The target is a bacterial cupin domain protein (modular protein).

Target sequence: MAKKKTNLKSKTKTRRLKPPSRAGRAVWKRTASPAALQYIPWSSVPLEELNPLLQRQMVWGQEIMLARVLLKKGCIVPEHSHHNEQLTYIVEGALKFWIDGREIVVRAGETLCIPSNMPHKAEALADTVDLDVFCPPRSDWINKTDQYLREKK

Starting minibinder sequence: DEQLLLNIGSAAASVLYYKRKMAEEGPGSEDYPRYARYYNSAFDHWEMLLSRYLRERGQSLDFDKLRQ

Co-folded model of the target and the binder:
Amino acid sequence: MAKKKTNLKSKTKTRRLKPPSRAGRAVWKRTASPAALQYIPWSSVPLEELNPLLQRQMVWGQEIMLARVLLKKGCIVPEHSHHNEQLTYIVEGALKFWIDGREIVVRAGETLCIPSNMPHKAEALADTVDLDVFCPPRSDWINKTDQYLREKK
Amino acid sequence: DEQLLLNIGSAAASVLYYKRKMAEEGPGSEDYPRYARYYNSAFDHWEMLLSRYLRERGQSLDFDKLRQ
Repeated sequence: MAKKKTNLKSKTKTRRLKPPSRAGRAVWKRTASPAALQYIPWSSVPLEELNPLLQRQMVWGQEIMLARVLLKKGCIVPEHSHHNEQLTYIVEGALKFWIDGREIVVRAGETLCIPSNMPHKAEALADTVDLDVFCPPRSDWINKTDQYLREKK
Repeated sequence: DEQLLLNIGSAAASVLYYKRKMAEEGPGSEDYPRYARYYNSAFDHWEMLLSRYLRERGQSLDFDKLRQ
């Protein structure tokens, strides 16, 4: 028996065994529709004012939403929860979170990952540019059923 | 708690949205399993909030029946 560690490099050619055309692969996956490619500069996205201290804009695909949230100093995001997992990245400023029994200040360049269903409250400690990633997309934001953000103070 | 009621309302709207998307797509659509996952996740969240509210008032609901 010749045990050879030889020539696994030919695996790349083996993976291309029957791709004389990509059309053949497209036929056997014909029912799958790929997500459409979208180029969406922030300048083309409507900026929604929820209250005098809070504005946002959002883009989404099938599985993920990216939102750009503008908070003036002193803005309060009332305590709430949602089924979406959230990853927050602060571009500028700082948000103070009350979450999981703790107070956490997330500053420019820092992140916070908020699990599904975990209650949280936030306050902007300065004028803040906040990027939030949600999975799945926030349907309540898309459909404007997010009443907890629309109460004026 | 008015904030809790607002959060329950938002959660309910999400549940109804995903239910509608499932009906629009139909079980044969490749998007249906995704909307079904979202529906169940949104339903779990709504149930959590509403159960908390009802328990404080000595009330309960059969959420397994409602998940139809």

Nothing here has been measured, and every structure and effect described comes from prediction.

The first mutant combines Y38F and H45Q in the binder's second helix, and is predicted to weaken binding. In the starting design, Y38 hydrogen-bonds to target E63 and rests against target P136, while H45 lies along target S81, H82, H83 and N117, hydrogen-bonding to S81 and the loop backbone. One replacement removes a hydroxyl and the other a ring. The mutant cannot be placed reliably, and neither can be blamed alone.

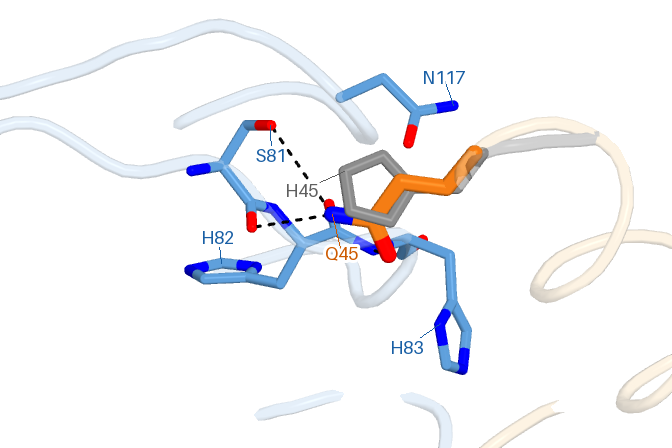
H45Q beside target S81, H82, H83 and N117, with the old side chain gray, the new one orange and the target's residues blue. The close-ups each come from a single predicted structure, whose polar contacts are dashed; the text goes by what most predictions agree on, which may be fewer bonds.

R34V with M48F, also in helix 2, is expected to hurt. R34 reaches target E63 and the backbone of Q62, which a short, nonpolar valine probably cannot do, and M48 offers target N117 a flexible surface that phenylalanine would stiffen. The binding mode becomes uncertain, and the starting design remains the incumbent.

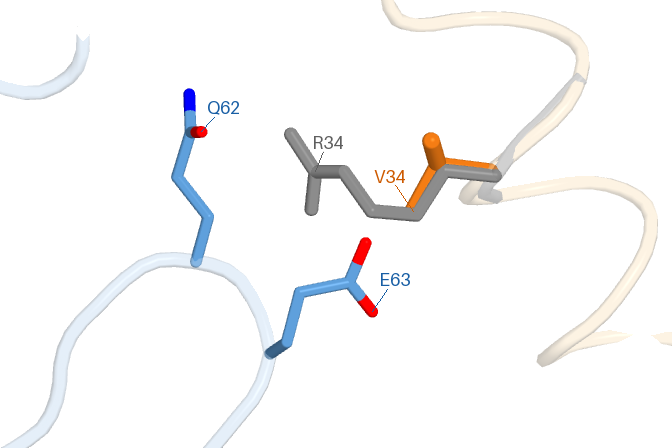
R34V near target Q62 and E63, with the mutant superimposed on the earlier design's pose.

Pairing S10N in helix 1 with Y38W in helix 2 gives a large predicted gain. S10 hydrogen-bonded only to the backbone of target T145, whereas the longer N10 bonds to both T145 and D140. W38 gives up the tyrosine's hydrogen bond but lays a broader ring against target E63 and P136. Either could contribute, and both pass into the new incumbent.

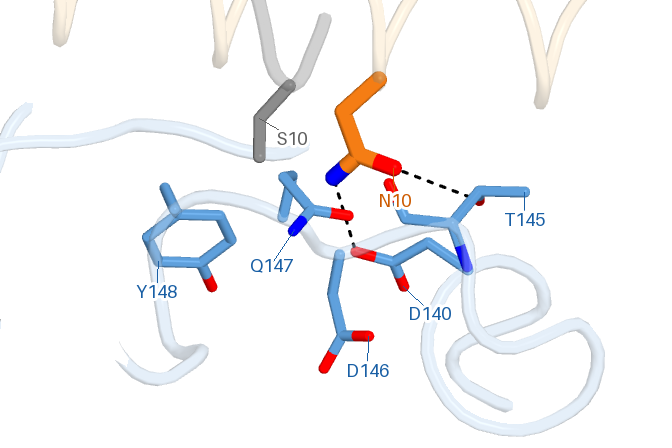
S10N among target D140, T145, D146, Q147 and Y148.

N10T together with N40H is predicted to be harmless, but no improvement. T10 still touches target D140 and bonds to the T145 backbone, though the hydrogen bond to D140 is gone. Binder position 40 stays off the interface. This suggests that a compact polar residue at 10 can manage without that particular bond. The incumbent keeps both asparagines.

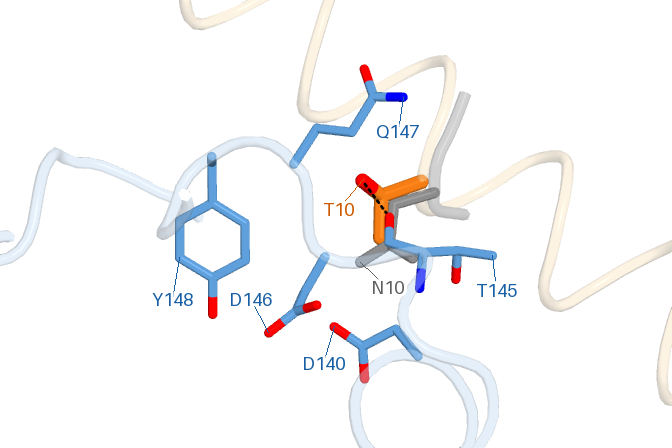
N10T with target D140, T145, D146, Q147 and Y148.

The calculation strongly disfavors L6F with D31Q. L6, early in helix 1, sits against target Q147 and Y148, but F6 finds no lasting contact, and nearby binder Q3 leaves target P78. Q31, in helix 2, only grazes target Q62. The phenyl ring may fit poorly at this end of the interface, although the loss of charge at 31 could also matter.

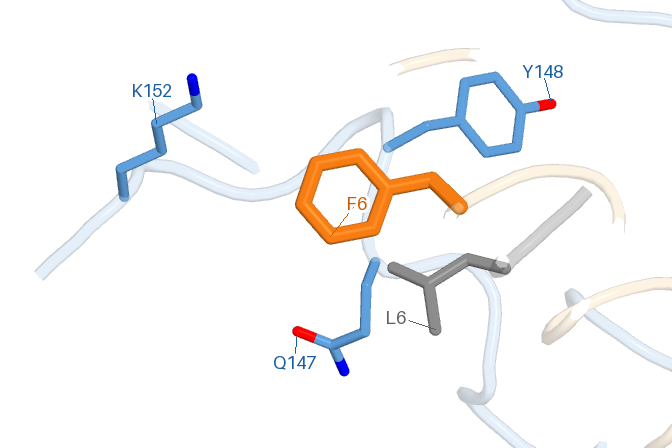
L6F near target Q147, Y148 and K152.

S60T leaves predicted binding essentially unchanged. Neither side chain engages the target from this binder loop, so the added methyl has little to act on, and it is not retained.

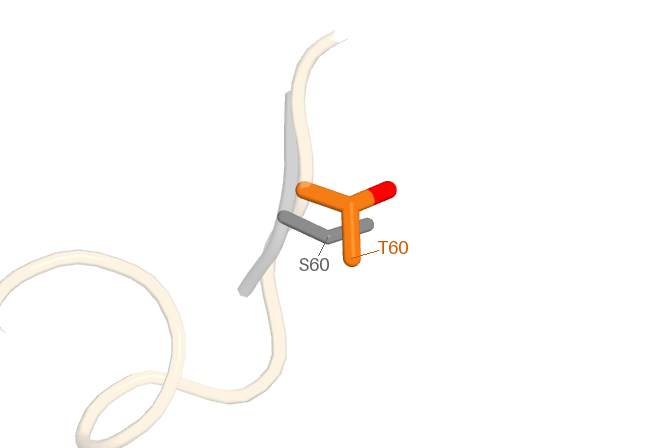
S60T, with no target residue close enough to be drawn.

S14T, in helix 1, is predicted to be helpful and joins the incumbent. Serine and threonine both merely brush target H83, S139 and D140, so local contacts do not explain the gain. Elsewhere, binder S41 acquires a hydrogen bond to target H83 and binder Q3 loses touch with target P78, perhaps reflecting a small shift in how the helices sit.

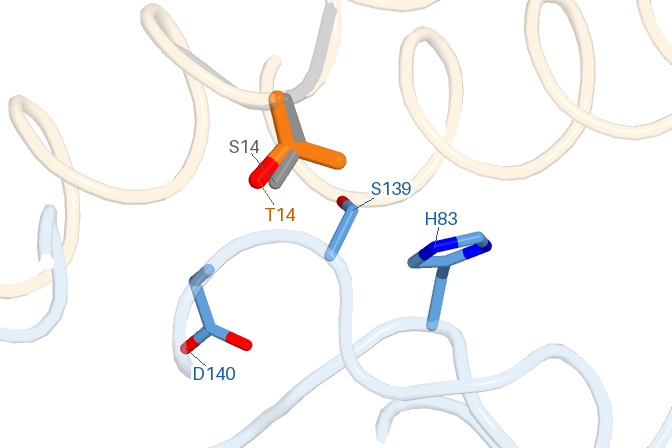
S14T beside target H83, S139 and D140.

With N10H comes a large predicted loss. Histidine keeps a hydrogen bond to target T145 but leaves D140 to lean on D146, Q147 and Y148. Binder N7 and A13 lose their contacts with target H80 and T145, respectively, and even binder H45 loses its bond to the target S81 backbone. Since threonine was tolerated, the likely trouble is a ring too bulky to let the binder settle.

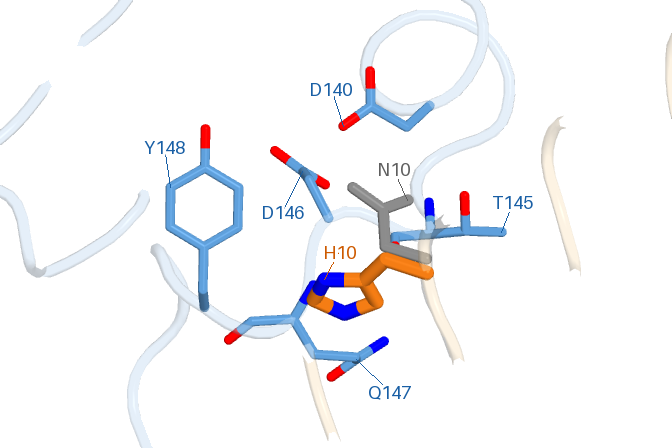
N10H surrounded by target D140, T145, D146, Q147 and Y148.

W38Y, a return to the starting residue, is expected to hurt badly. W38 covers target E63, P136 and P137. Tyrosine keeps P136 and hydrogen-bonds to E63 and the Q62 backbone, while binder N7 gains a bond to the target E79 backbone, yet these do not compensate. This single replacement shows that tryptophan matters in its own right, probably because broad contact with the prolines is worth more than polar bonds that compete with water. W38 stays.

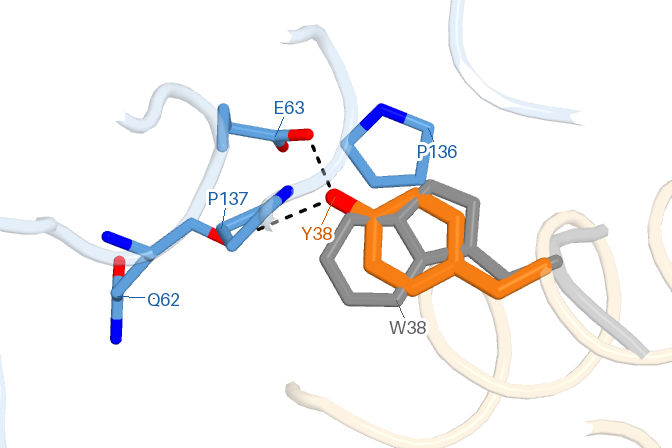
W38Y against target Q62, E63, P136 and P137.

Y39F, S41D, L50Y and E56A, all in helix 2, are together predicted to strengthen binding. Only position 41 meets the target, where serine's hydrogen bond to H83 gives way to aspartate resting against it. Binder N7 also picks up a bond to the target E79 backbone. A carboxylate can suit a histidine neighbor, but the other replacements might act through the binder's own fold, so the credit cannot be assigned. All four are carried forward.

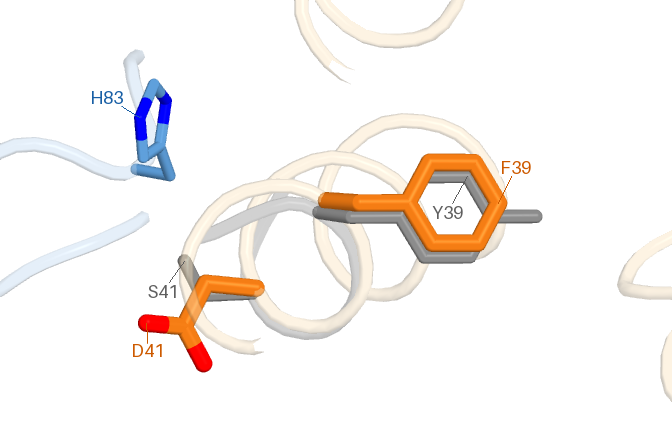
S41D and Y39F, with target H83.

The combination of N7Q, E25Q, W38Y and D41A is disfavored. Q7 preserves the contacts with target E79 and H80 and adds Y148, A41 still touches target H83, and position 25 stays clear of the target. Y38 again makes hydrogen bonds to target Q62 and E63. Meanwhile, binder Y18 abandons target H83 for S139, and the salt bridge from binder R34 to target E63 becomes a simple contact. Losing tryptophan is a plausible cause, given its effect alone, but the others may contribute.

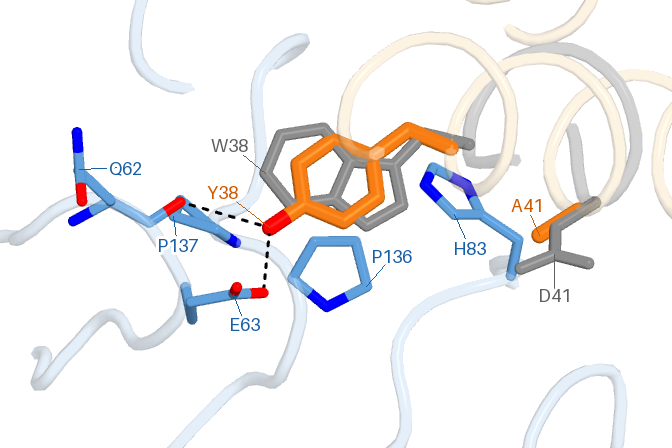
W38Y and D41A with target Q62, E63, H83, P136 and P137.

A42E is predicted to be very harmful. The helix 2 alanine sits against target H83, and glutamate keeps that contact while adding a hydrogen bond. Binder L6 and W38 also gain contact with target E151 and P137, respectively, but binder H45 loses its bond to the target H82 backbone. A long, charged side chain next to binder D41 may crowd this spot or be costly to bury, whatever bond it makes.

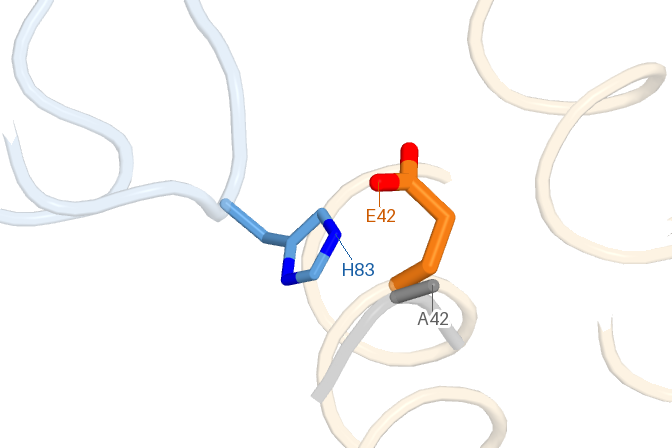
A42E next to target H83.

A mutant carrying L6E, N10H, Y18F and H45N is expected to bind much more weakly. It has no dependable docking geometry, so only the old contacts offer clues. E6 puts a charge where leucine skimmed target Q147 and Y148, F18 lacks the hydroxyl for bonding to target H83, and N45 offers the target's S81 loop a smaller side chain. N10H was already damaging alone, so this says little about the others.

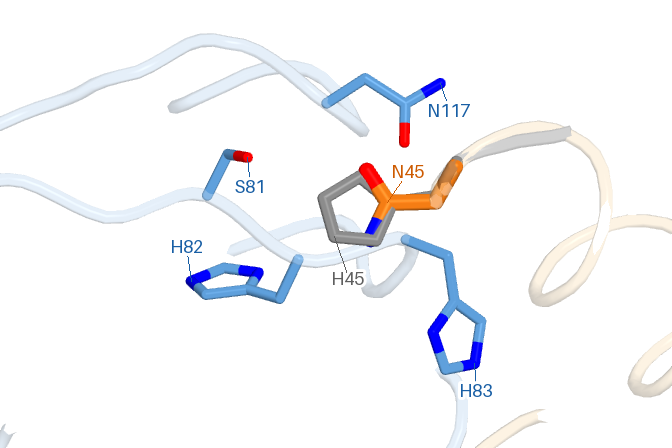
H45N near target S81, H82, H83 and N117, with the mutant overlaid on the earlier design's pose.

A13S, Y18T, A42Q and M48L together also bring a large predicted loss, with the binder's position left unresolved. In the incumbent, A13 meets target T145, Y18 and A42 both touch target H83, and M48 meets target N117. Shortening residue 18 while lengthening 42 probably spoils the fit around H83, though no replacement is isolated.

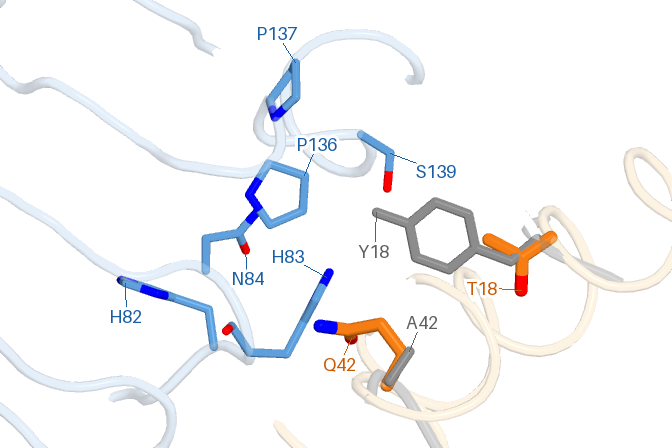
Y18T and A42Q in the earlier design's pose, with target H82, H83, N84, P136, P137 and S139.

Y18K by itself is strongly disfavored. From helix 1, tyrosine gives target H83 both a hydrogen bond and a flat ring to lie against. Lysine can donate hydrogen bonds, but it is flexible, positively charged and has no aromatic face. The prediction no longer settles on a convincing complex, which suggests that Y18 is an anchor.

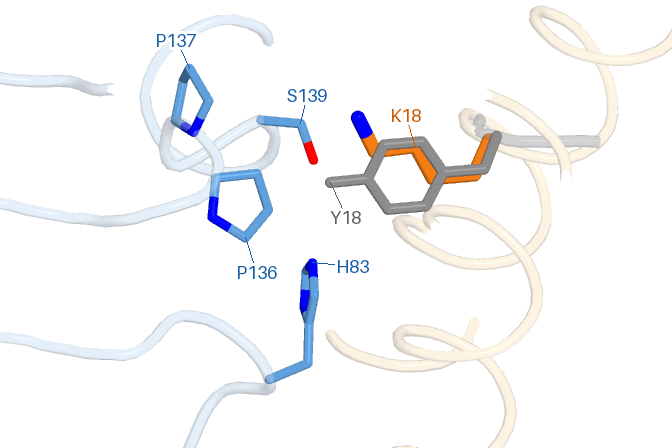
Y18K modelled on the earlier design's pose, near target H83, P136, P137 and S139.

Introducing L6F, N10W, Y17L and L49W is predicted to weaken binding sharply, and no trustworthy arrangement emerges. Tryptophan at 10 is larger still than the histidine that fitted poorly near target D140 and T145. L17 removes the ring lying on target S139 and N143, while F6 and W49 add bulk where leucines only skirted target Q147, Y148 and S81. Crowding is a reasonable guess, but its source is uncertain.

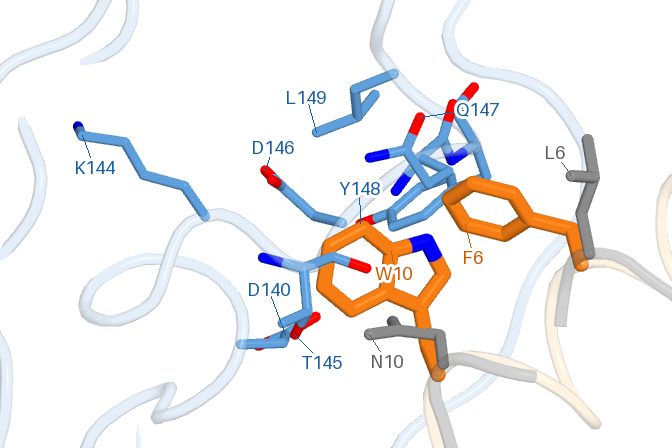
N10W and L6F placed on the earlier design's pose, with target D140, K144, T145, D146, Q147, Y148 and L149.

E2N, N10S, A13H and Y17V, all in helix 1, are expected to hurt. S10 still hydrogen-bonds to target D140 and T145, and H13 still meets T145. However, V17 scarcely reaches target S139 and N143, and N2 loses a faint contact with target K152. Binder N7 switches its backbone bond from target E79 to S81, and binder D41 leaves target H83. New contacts from binder L6 and T14 to target Q147 and S139 do not make up the difference. The lost tyrosine surface is one possible cause among several.

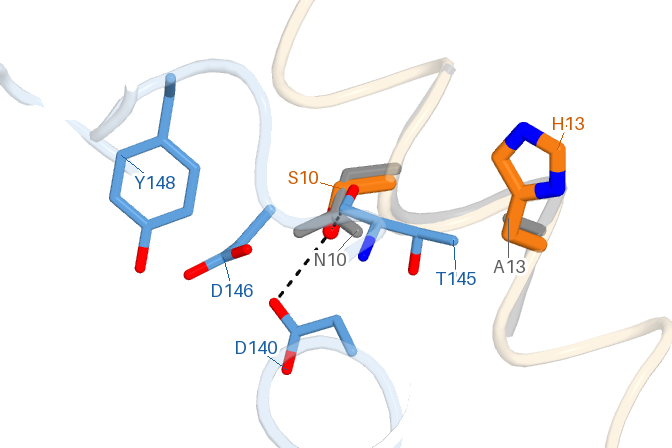
N10S and A13H beside target D140, T145, D146 and Y148.

For H45S, the calculation predicts a large loss. Histidine lies against target S81, H82 and N117, bonding to the S81 side chain and to the backbone of S81 and H82. Serine manages only a hydrogen bond to N117, and appears too short to span the loop. The incumbent keeps H45.

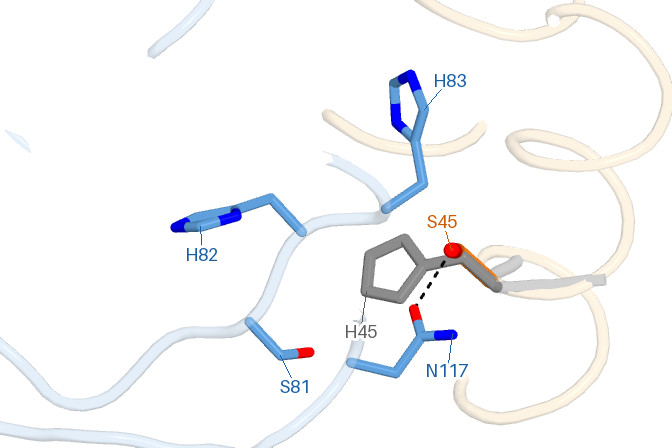
H45S with target S81, H82, H83 and N117.

The best design overall therefore carries S10N, S14T, Y38W, Y39F, S41D, L50Y and E56A. It has a confidently modelled interface and is predicted to bind far better than the starting design.

Final sequence: DEQLLLNIGNAAATVLYYKRKMAEEGPGSEDYPRYARWFNDAFDHWEMLYSRYLRARGQSLDFDKLRQ

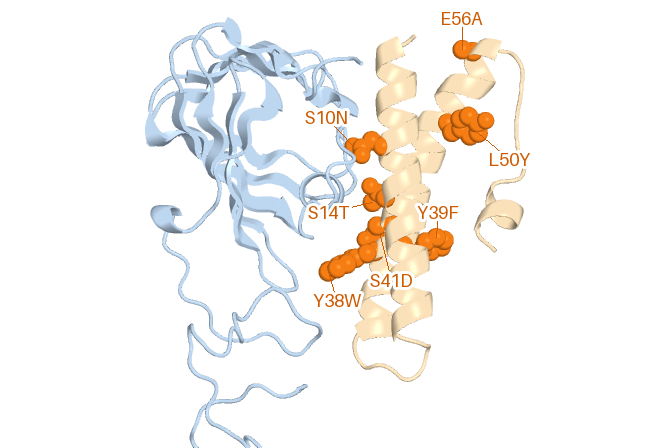
The whole final complex, with the target pale blue, the binder pale orange and side chains that differ from the start shown as orange spheres.

Against this target, the predictions favor two helices that present rings in specific places. The clearest preferences are tyrosine at binder position 18 for target H83, tryptophan at 38 for target E63 and P136, and histidine at 45 for the target's S81 and H82. Between these, they favor small residues: alanine at 42 against target H83, threonine at 14, and a compact polar side chain at 10, asparagine or threonine, beside target D140 and T145.

The supporting contacts are less certain, because those positions were changed only in combination. The favored design uses N7 at target E79 and H80, A13 at target T145, Y17 at target S139 and N143, R34 in a salt bridge with target E63, D41 at target H83, and M48 at target N117.

The predictions argue against rings at binder position 10, a long acidic residue at 42, lysine at 18, and smaller substitutes at 38 or 45. An added hydrogen bond is no assurance of a predicted gain here, particularly when it comes at the expense of a close fit.